A phenylalanine on a loop of the target, a bacterial NlpC/P60 domain-containing protein, offers a binder both an aromatic ring to pack against and a backbone to hydrogen-bond with.

The target sequence is: MSFDLYIENAITWAKARVNSPEYAFKCLAFVEDAYEESNNVEIFGGSTAKESADEYNASENAGFPPPGAFVFYDASGTLFNEYKNYGHVGLHIGDGDVVHAWDRIRIDNYLELENLSSAPGWTNPKYIGWAPVERIFAGYRKK

The starting minibinder, 65 residues long, is: RRIDVAAFLASVPGGIAEKIPALRKLLEDLRMLIFFVSPEEAEETQEEIDEAERALEELEAEEAQ

Computed backbone of the complex, before any changes:
């Protein structure tokens, strides 16, 4: 089964929102909605970007992402008196460009994204790797 | 999914003067957490925020008496 149309729809949906603050800092919600809203499907992952990276085994894919992949980063800070890696995530739209929710939806090169400054007390994003659409869609449901 | 505001407040030693800043810190952390979670988890986190906001309003009203 080819996921090409699902990828094309998600990329088109996400690019239409560049510069919008609607998903400000909601990085996982943005990329999941890119697939879910544009294709009328439900996909499944972890509760945070880092949990999704672990669930999808993104660290096994540390190189250049395929189009439509989720691209994951370590990103840590303290909440509830606990220092924890919550992660960051974006959607690879081709040519190393990642569309992702920062203070607004932006496009950054997947490695240059590491140069973004996080909030005080939070680590800057550090590239983990990618998850392919075939893994993201494991167990998906059509709506 | 798992923040019980009443249990949290019971765990804070002291009276209203100690509980209010602790609850404000909990709220600050919940409002930050919501940005990192999936949409489903965000719904649950929002319910926790709403509960904490209601509890804070009650404590602030009690303090004003």
């Amino acid at each position: 089964m080819s996921f090409d149309l699902y990828i094309e729809n998600a990329i088109t949906w996400a690019k239409a929102r560049v510069n919008s603050p609607e998903y400000a800092f909601k990085c996982l919600a943005f990329v999941e909605d890119a697939y879910e809203e544009s294709n009328n499907v439900e996909i499944f992952g972890g509760s945070t970007a880092k949990e999704s990276a672990d669930e999808y085994n993104a660290s096994e894919n540390a190189g250049f992402p395929p189009p439509g992949a989720f691209v994951f980063y370590d990103a840590s800070g303290t909440l509830f008196n606990e220092y924890k890696n919550y992660g960051h995530v974006g959607l690879h739209i081709g040519d190393g460009d990642v569309v992702h929710a920062w203070d607004r939806i932006r496009i950054d090169n997947y490695l240059e994204l590491e140069n973004l400054s996080s909030a005080p007390g939070w680590t800057n994003p550090k590239y983990i790797g990618w998850a392919p659409v075939e893994r993201i869609f494991a167990g998906y449901r059509k709506k | 999914r798992r923040i019980d505001v009443a249990a949290f407040l019971a765990s804070v030693p002291g009276g209203i003067a100690e509980k209010i800043p602790a609850l404000r810190k909990l709220l600050e952390d919940l409002r930050m957490l919501i940005f990192f979670v999936s949409p489903e988890e965000a719904e649950e986190t929002q319910e926790e925020i709403d509960e904490a906001e209601r509890a804070l309003e009650e404590l602030e009203a009690e303090e004003a008496q």

Every structure and outcome here is a model's prediction, and none is a laboratory measurement.

At the start, L26, D29, L30 and L33 of binder helix 2 gather around that phenylalanine, target F80. Binder M32, F35 and F36 reach other aromatic residues, while the following loop and helix 3 meet target S47 and A29. Each design makes swaps in the binder and is compared with the parent sequence, the best so far.

The design D29->S/M32->L/F35->N ranks lower than the start. In the parent sequence, D29 hydrogen-bonds to the backbone of target F80, M32 lies against target L79 and W122, and F35 meets target F25 and K26. The variant has no reliable placement. Serine's shorter reach or the missing ring could be responsible, as could the branched leucine.

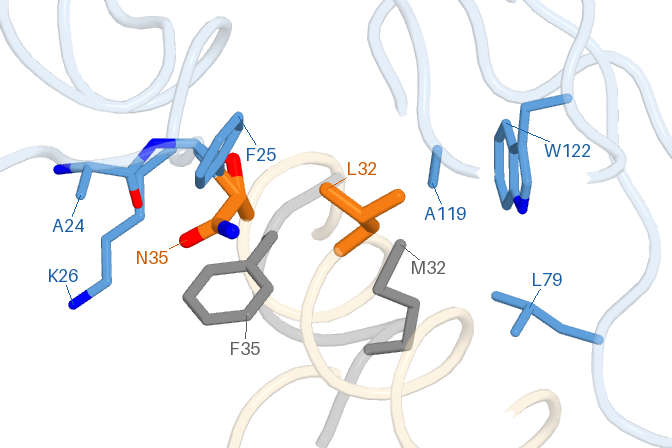
F35->N and M32->L near target F25, K26, L79 and W122, with old side chains gray, new ones orange and target residues blue. The close-ups each come from a single predicted structure, whose polar contacts are dashed; only those that persist from model to model count as bonds in the text.

L33->Q/E41->L also comes out behind in the prediction. Binder L33 sits among target L79, F80 and Y86, and E41 of helix 3 rests on target S47. The new contacts are uncertain, but a polar amide in a greasy patch and a leucine beside a serine both look poorly matched.

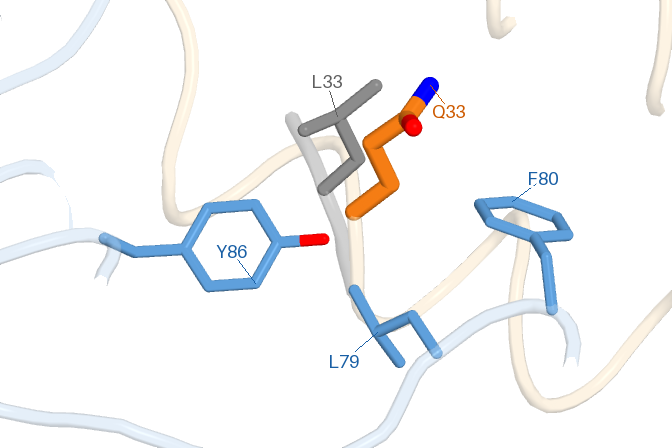
L33->Q beside target L79, F80 and Y86.

With D29->E/L33->R, the design is less likely to bind, by the model. Glutamate lengthens the side chain that bonds to target F80, and arginine brings charge to the hydrophobic patch alongside. Either could explain why no dependable pose emerges.

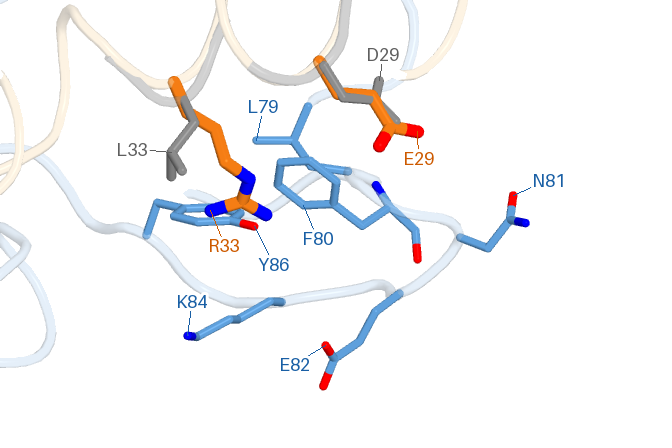
D29->E/L33->R, laid onto the parent's pose, near target L79, F80 and Y86.

P21->A/I34->L/E40->Q ranks higher and becomes the parent sequence. None of the replaced residues touches the target steadily. Afterwards only L34 does so, brushing target K26, while binder F35 loses its packing on that lysine. The contacts do not explain the gain, although alanine and leucine may favor the formation of helix 2.

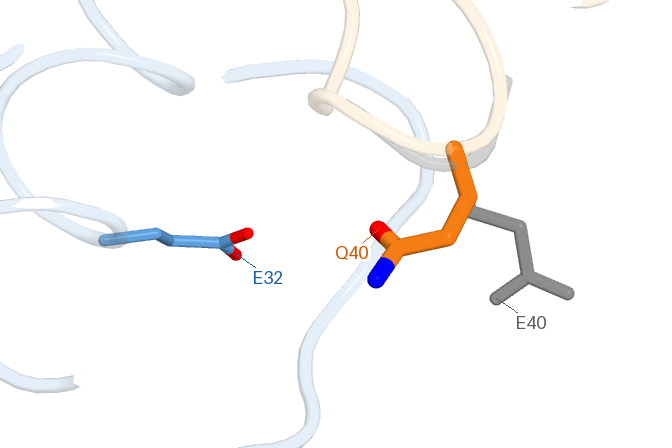
E40->Q with target E32.

The prediction puts K25->Q/D29->S far behind. Binder K25 has no lasting target contact, whereas D29 lies against target L79 and F80 and bonds to the latter's backbone. The variant cannot be placed with confidence, and suspicion falls mainly on serine being too short for that bond.

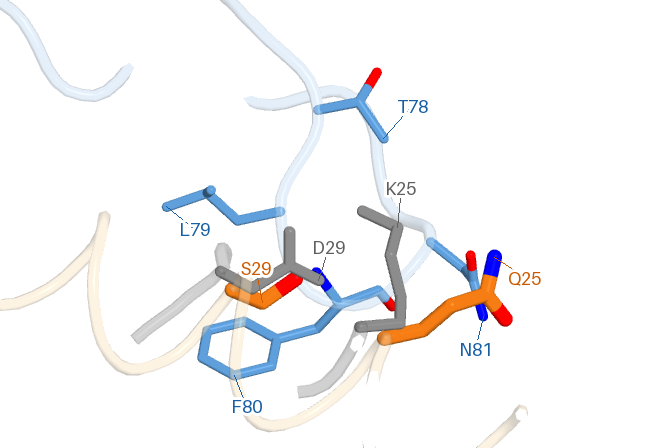
K25->Q/D29->S beside target T78, L79, F80 and N81.

L30->Y/M32->Y ranks far lower. These helix 2 positions normally cover target F80 (from L30) and target L79 and W122 (from M32). Tyrosines add both bulk and hydroxyl groups, which these nonpolar contacts may not accommodate, but without a settled pose neither swap can be singled out.

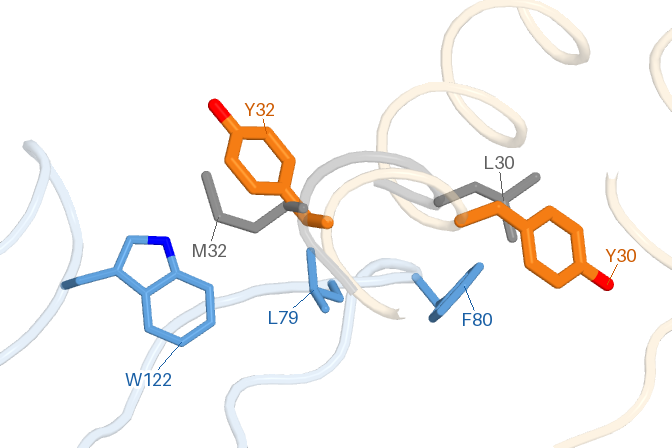
L30->Y/M32->Y near target L79, F80 and W122.

The model finds M32->I/V37->Y much less likely to bind. Isoleucine branches close to the backbone and may not reach target L79 and W122 as methionine does. Binder V37, in the loop, only grazes target L28, A29, S47 and T48, yet there may be no room there for a ring. The new arrangement is unresolved.

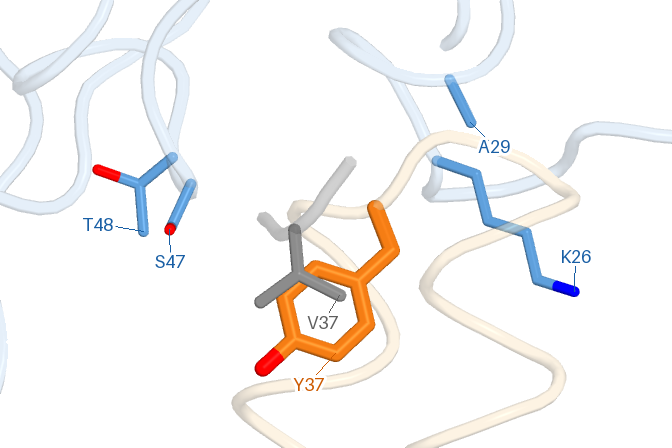
V37->Y, overlaid on the parent's pose, with target K26, A29, S47 and T48.

D29->E/S38->K falls far behind in the prediction. Both original residues make hydrogen bonds, D29 to target F80 and S38, backbone to backbone, to target S47. Lysine could in principle keep a backbone bond, but it may disturb the loop, and glutamate may overshoot its partner. No trustworthy pose is available to decide.

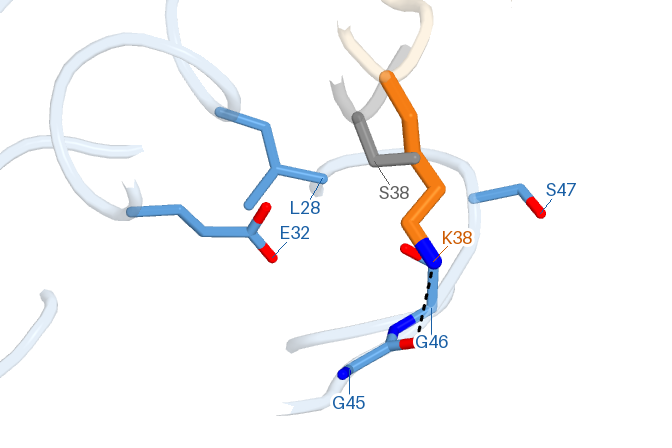
S38->K near target E32, G46 and S47.

L33->Y/E44->D ranks far higher, and both swaps are carried forward. Binder Y33 keeps leucine's contacts with target L79, F80 and Y86 and extends to target T48. Position 44, in helix 3, makes no steady contact before or after. A ring that fills the patch more fully is the likelier cause, although it is not tested alone.

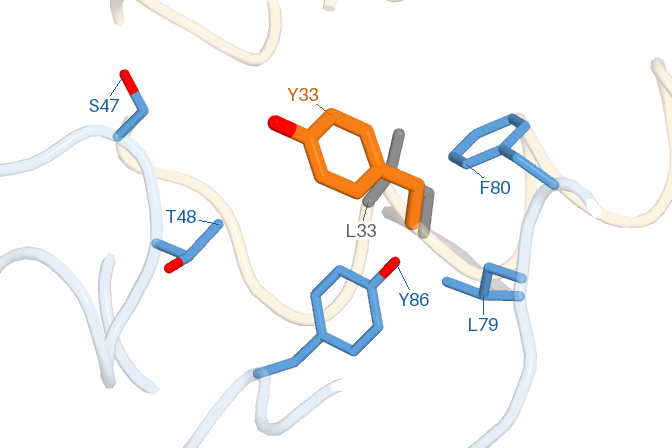
L33->Y among target T48, L79, F80 and Y86.

By the model, I3->L/A52->S is far less likely to bind. In the parent sequence, I3 reaches target F80 from the binder's N-terminal loop, and leucine fails to hold that contact. Position 52 engages the target in neither form. The loss may reflect poorer cover of F80, a helix 3 weakened by serine, or both.

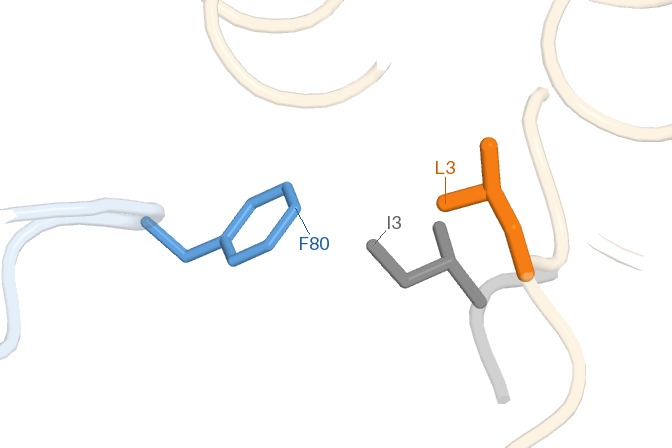
I3->L with target F80.

D29->G/L30->K/Q40->M ranks much lower. Glycine removes the side chain that bonds to target F80 and tends to loosen helices, while lysine puts a charge where L30 meets the same residue. Binder Q40 has no stable contact to lose, so the helix 2 swaps more plausibly account for the lack of a defined pose.

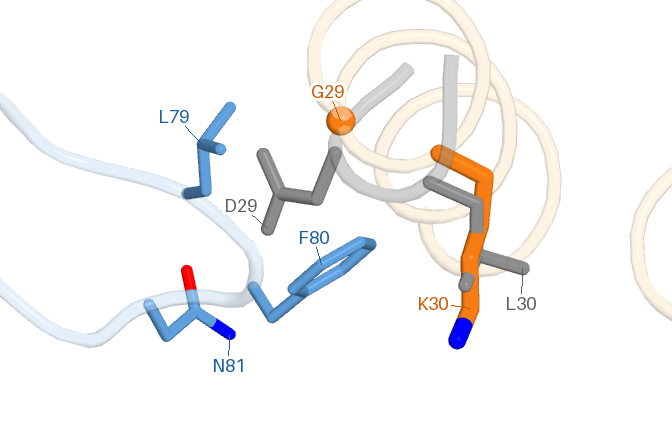
D29->G and L30->K beside target L79, F80 and N81.

M32->F/L34->M comes out ahead in the prediction and is adopted as the parent sequence. The partners stay the same: F32 lies against target L79 and W122, and M34 skims target K26. A rigid, nonpolar ring may fit the tryptophan better than flexible methionine does, though M34 could also contribute.

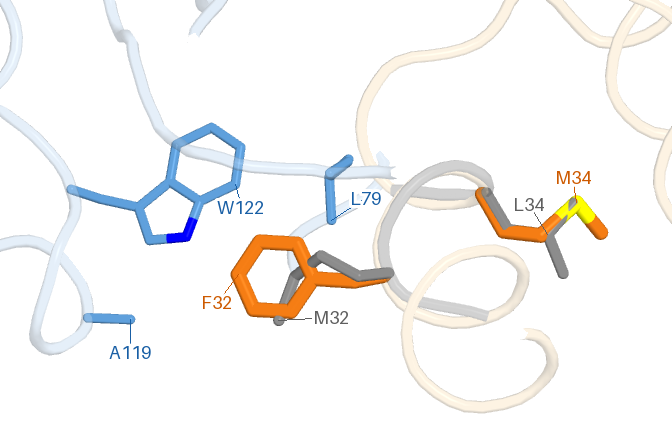
M32->F/L34->M with target L79, A119 and W122.

F35->Y/V37->Y is much less likely to bind, according to the model. The first swap adds a hydroxyl to the ring resting on target F25, and the second enlarges the loop valine near target S47 and T48. The variant's placement is uncertain. V37->Y recurs here with a different companion, which suggests crowding at the loop.

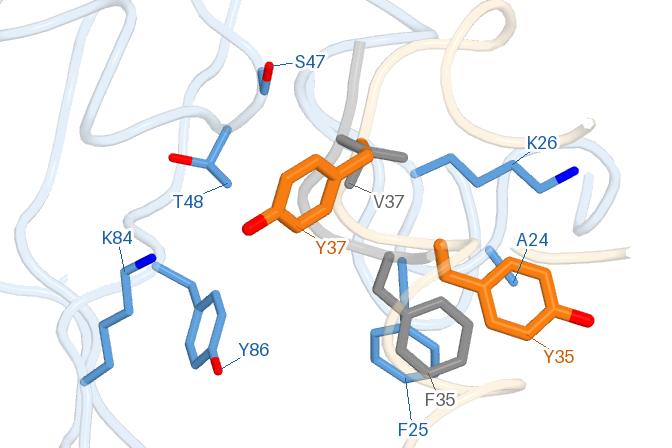
F35->Y/V37->Y near target F25, K26, S47 and T48.

For F32->D/Y33->I, the rank drops steeply. The design gives up the ring against target L79 and W122 as well as the ring spanning target T48, L79, F80 and Y86, and it finds no convincing pose. Aspartate is probably costly to bury, and isoleucine lacks tyrosine's reach.

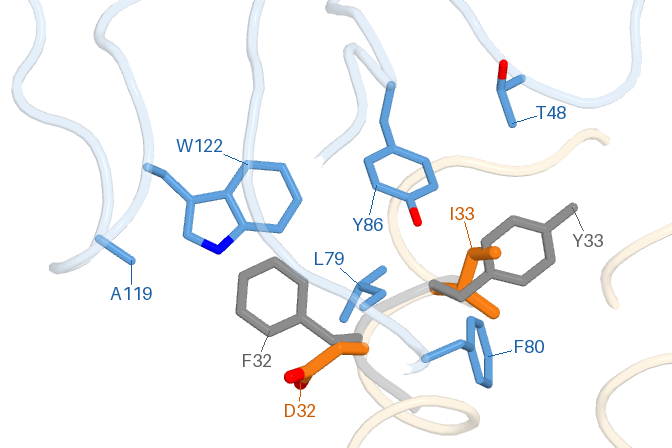
F32->D/Y33->I with target T48, L79, F80, Y86 and W122.

L30->R/F32->V/F36->E lands far behind in the prediction. In the parent sequence, F36 nestles against target Y86 and W122 and shares a backbone hydrogen bond with target A49. The swaps put charges there and next to target F80, and shrink the side chain facing target L79. Lost hydrophobic packing is a reasonable inference, though the new contacts cannot be read.

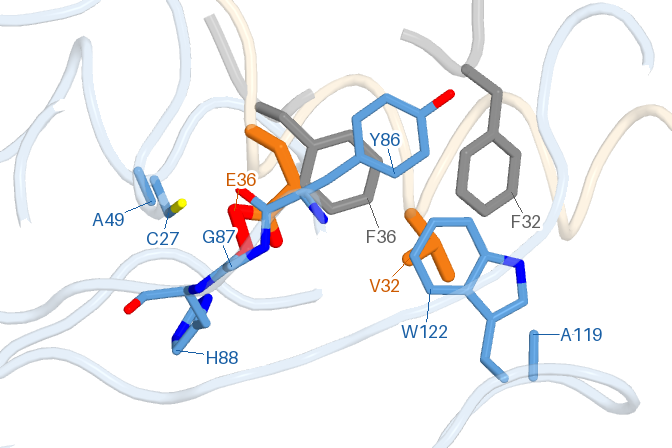
F36->E and F32->V near target A49, Y86 and W122.

D29->I/F36->W ranks far lower. Isoleucine's side chain cannot hydrogen-bond to target F80, and tryptophan, although aromatic, may be too large for the space by target Y86 and W122. The model gives no firm placement, and the two effects cannot be separated.

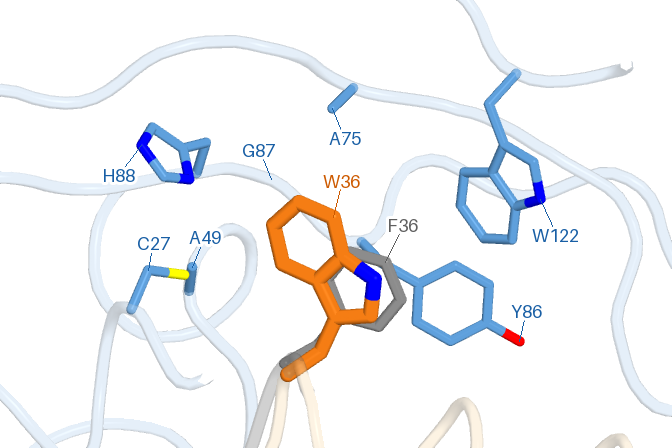
F36->W, superposed on the parent's pose, with target A49, Y86, H88 and W122.

The model rates I3->R/V37->F far less likely to bind. Arginine replaces a hydrophobic contact with target F80, and phenylalanine adds bulk where valine lightly touches target S47 and T48. The pose is again unreliable. Since this ring has no hydroxyl, any trouble at binder position 37 is more plausibly a matter of size.

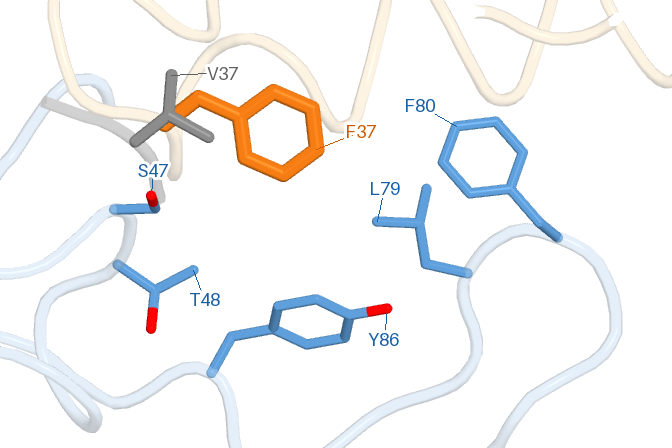
V37->F near target S47, T48 and Y86.

The best design overall is the one produced by M32->F/L34->M. It differs from the start by P21->A/M32->F/L33->Y/I34->M/E40->Q/E44->D, ranks far higher, and has a confidently predicted interface.

Its sequence is: RRIDVAAFLASVPGGIAEKIAALRKLLEDLRFYMFFVSPQEAEDTQEEIDEAERALEELEAEEAQ

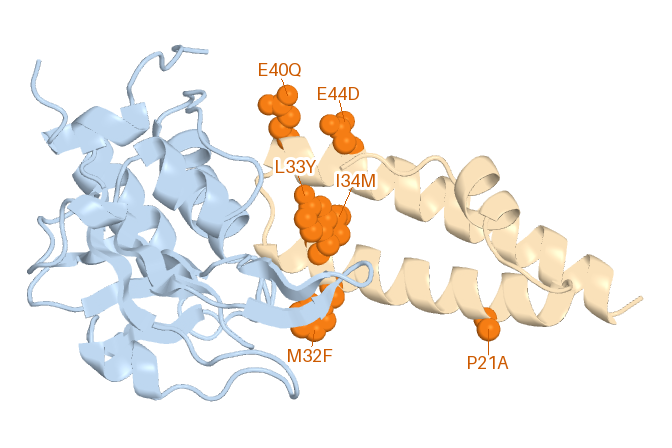
The final complex, with the target pale blue, the binder pale orange and side chains that differ from the start as orange spheres.

The predictions favor a binder that surrounds target F80 with aliphatic side chains at positions 3, 26 and 30 and bonds to its backbone through D29. They also favor an aromatic face on helix 2: F32 against target L79 and W122, Y33 across target T48, L79, F80 and Y86, F35 on target F25, and F36 against target Y86 and W122. Backbone hydrogen bonds from binder F36 to target A49 and from binder S38 to target S47 complete the site, together with packing by binder R1, P39 and E41.

Because swaps are always combined, the warnings rest on patterns. Designs rank lower whenever they replace D29 or I3, put a charge at binder position 30, 32, 33 or 36, or trade V37 for a ring. Extra bulk is no general remedy, since designs with tyrosine at 30, 32 or 35 or tryptophan at 36 also fall behind. The model's preference is for phenylalanines at 32, 35 and 36, tyrosine at 33 and a compact residue at 37.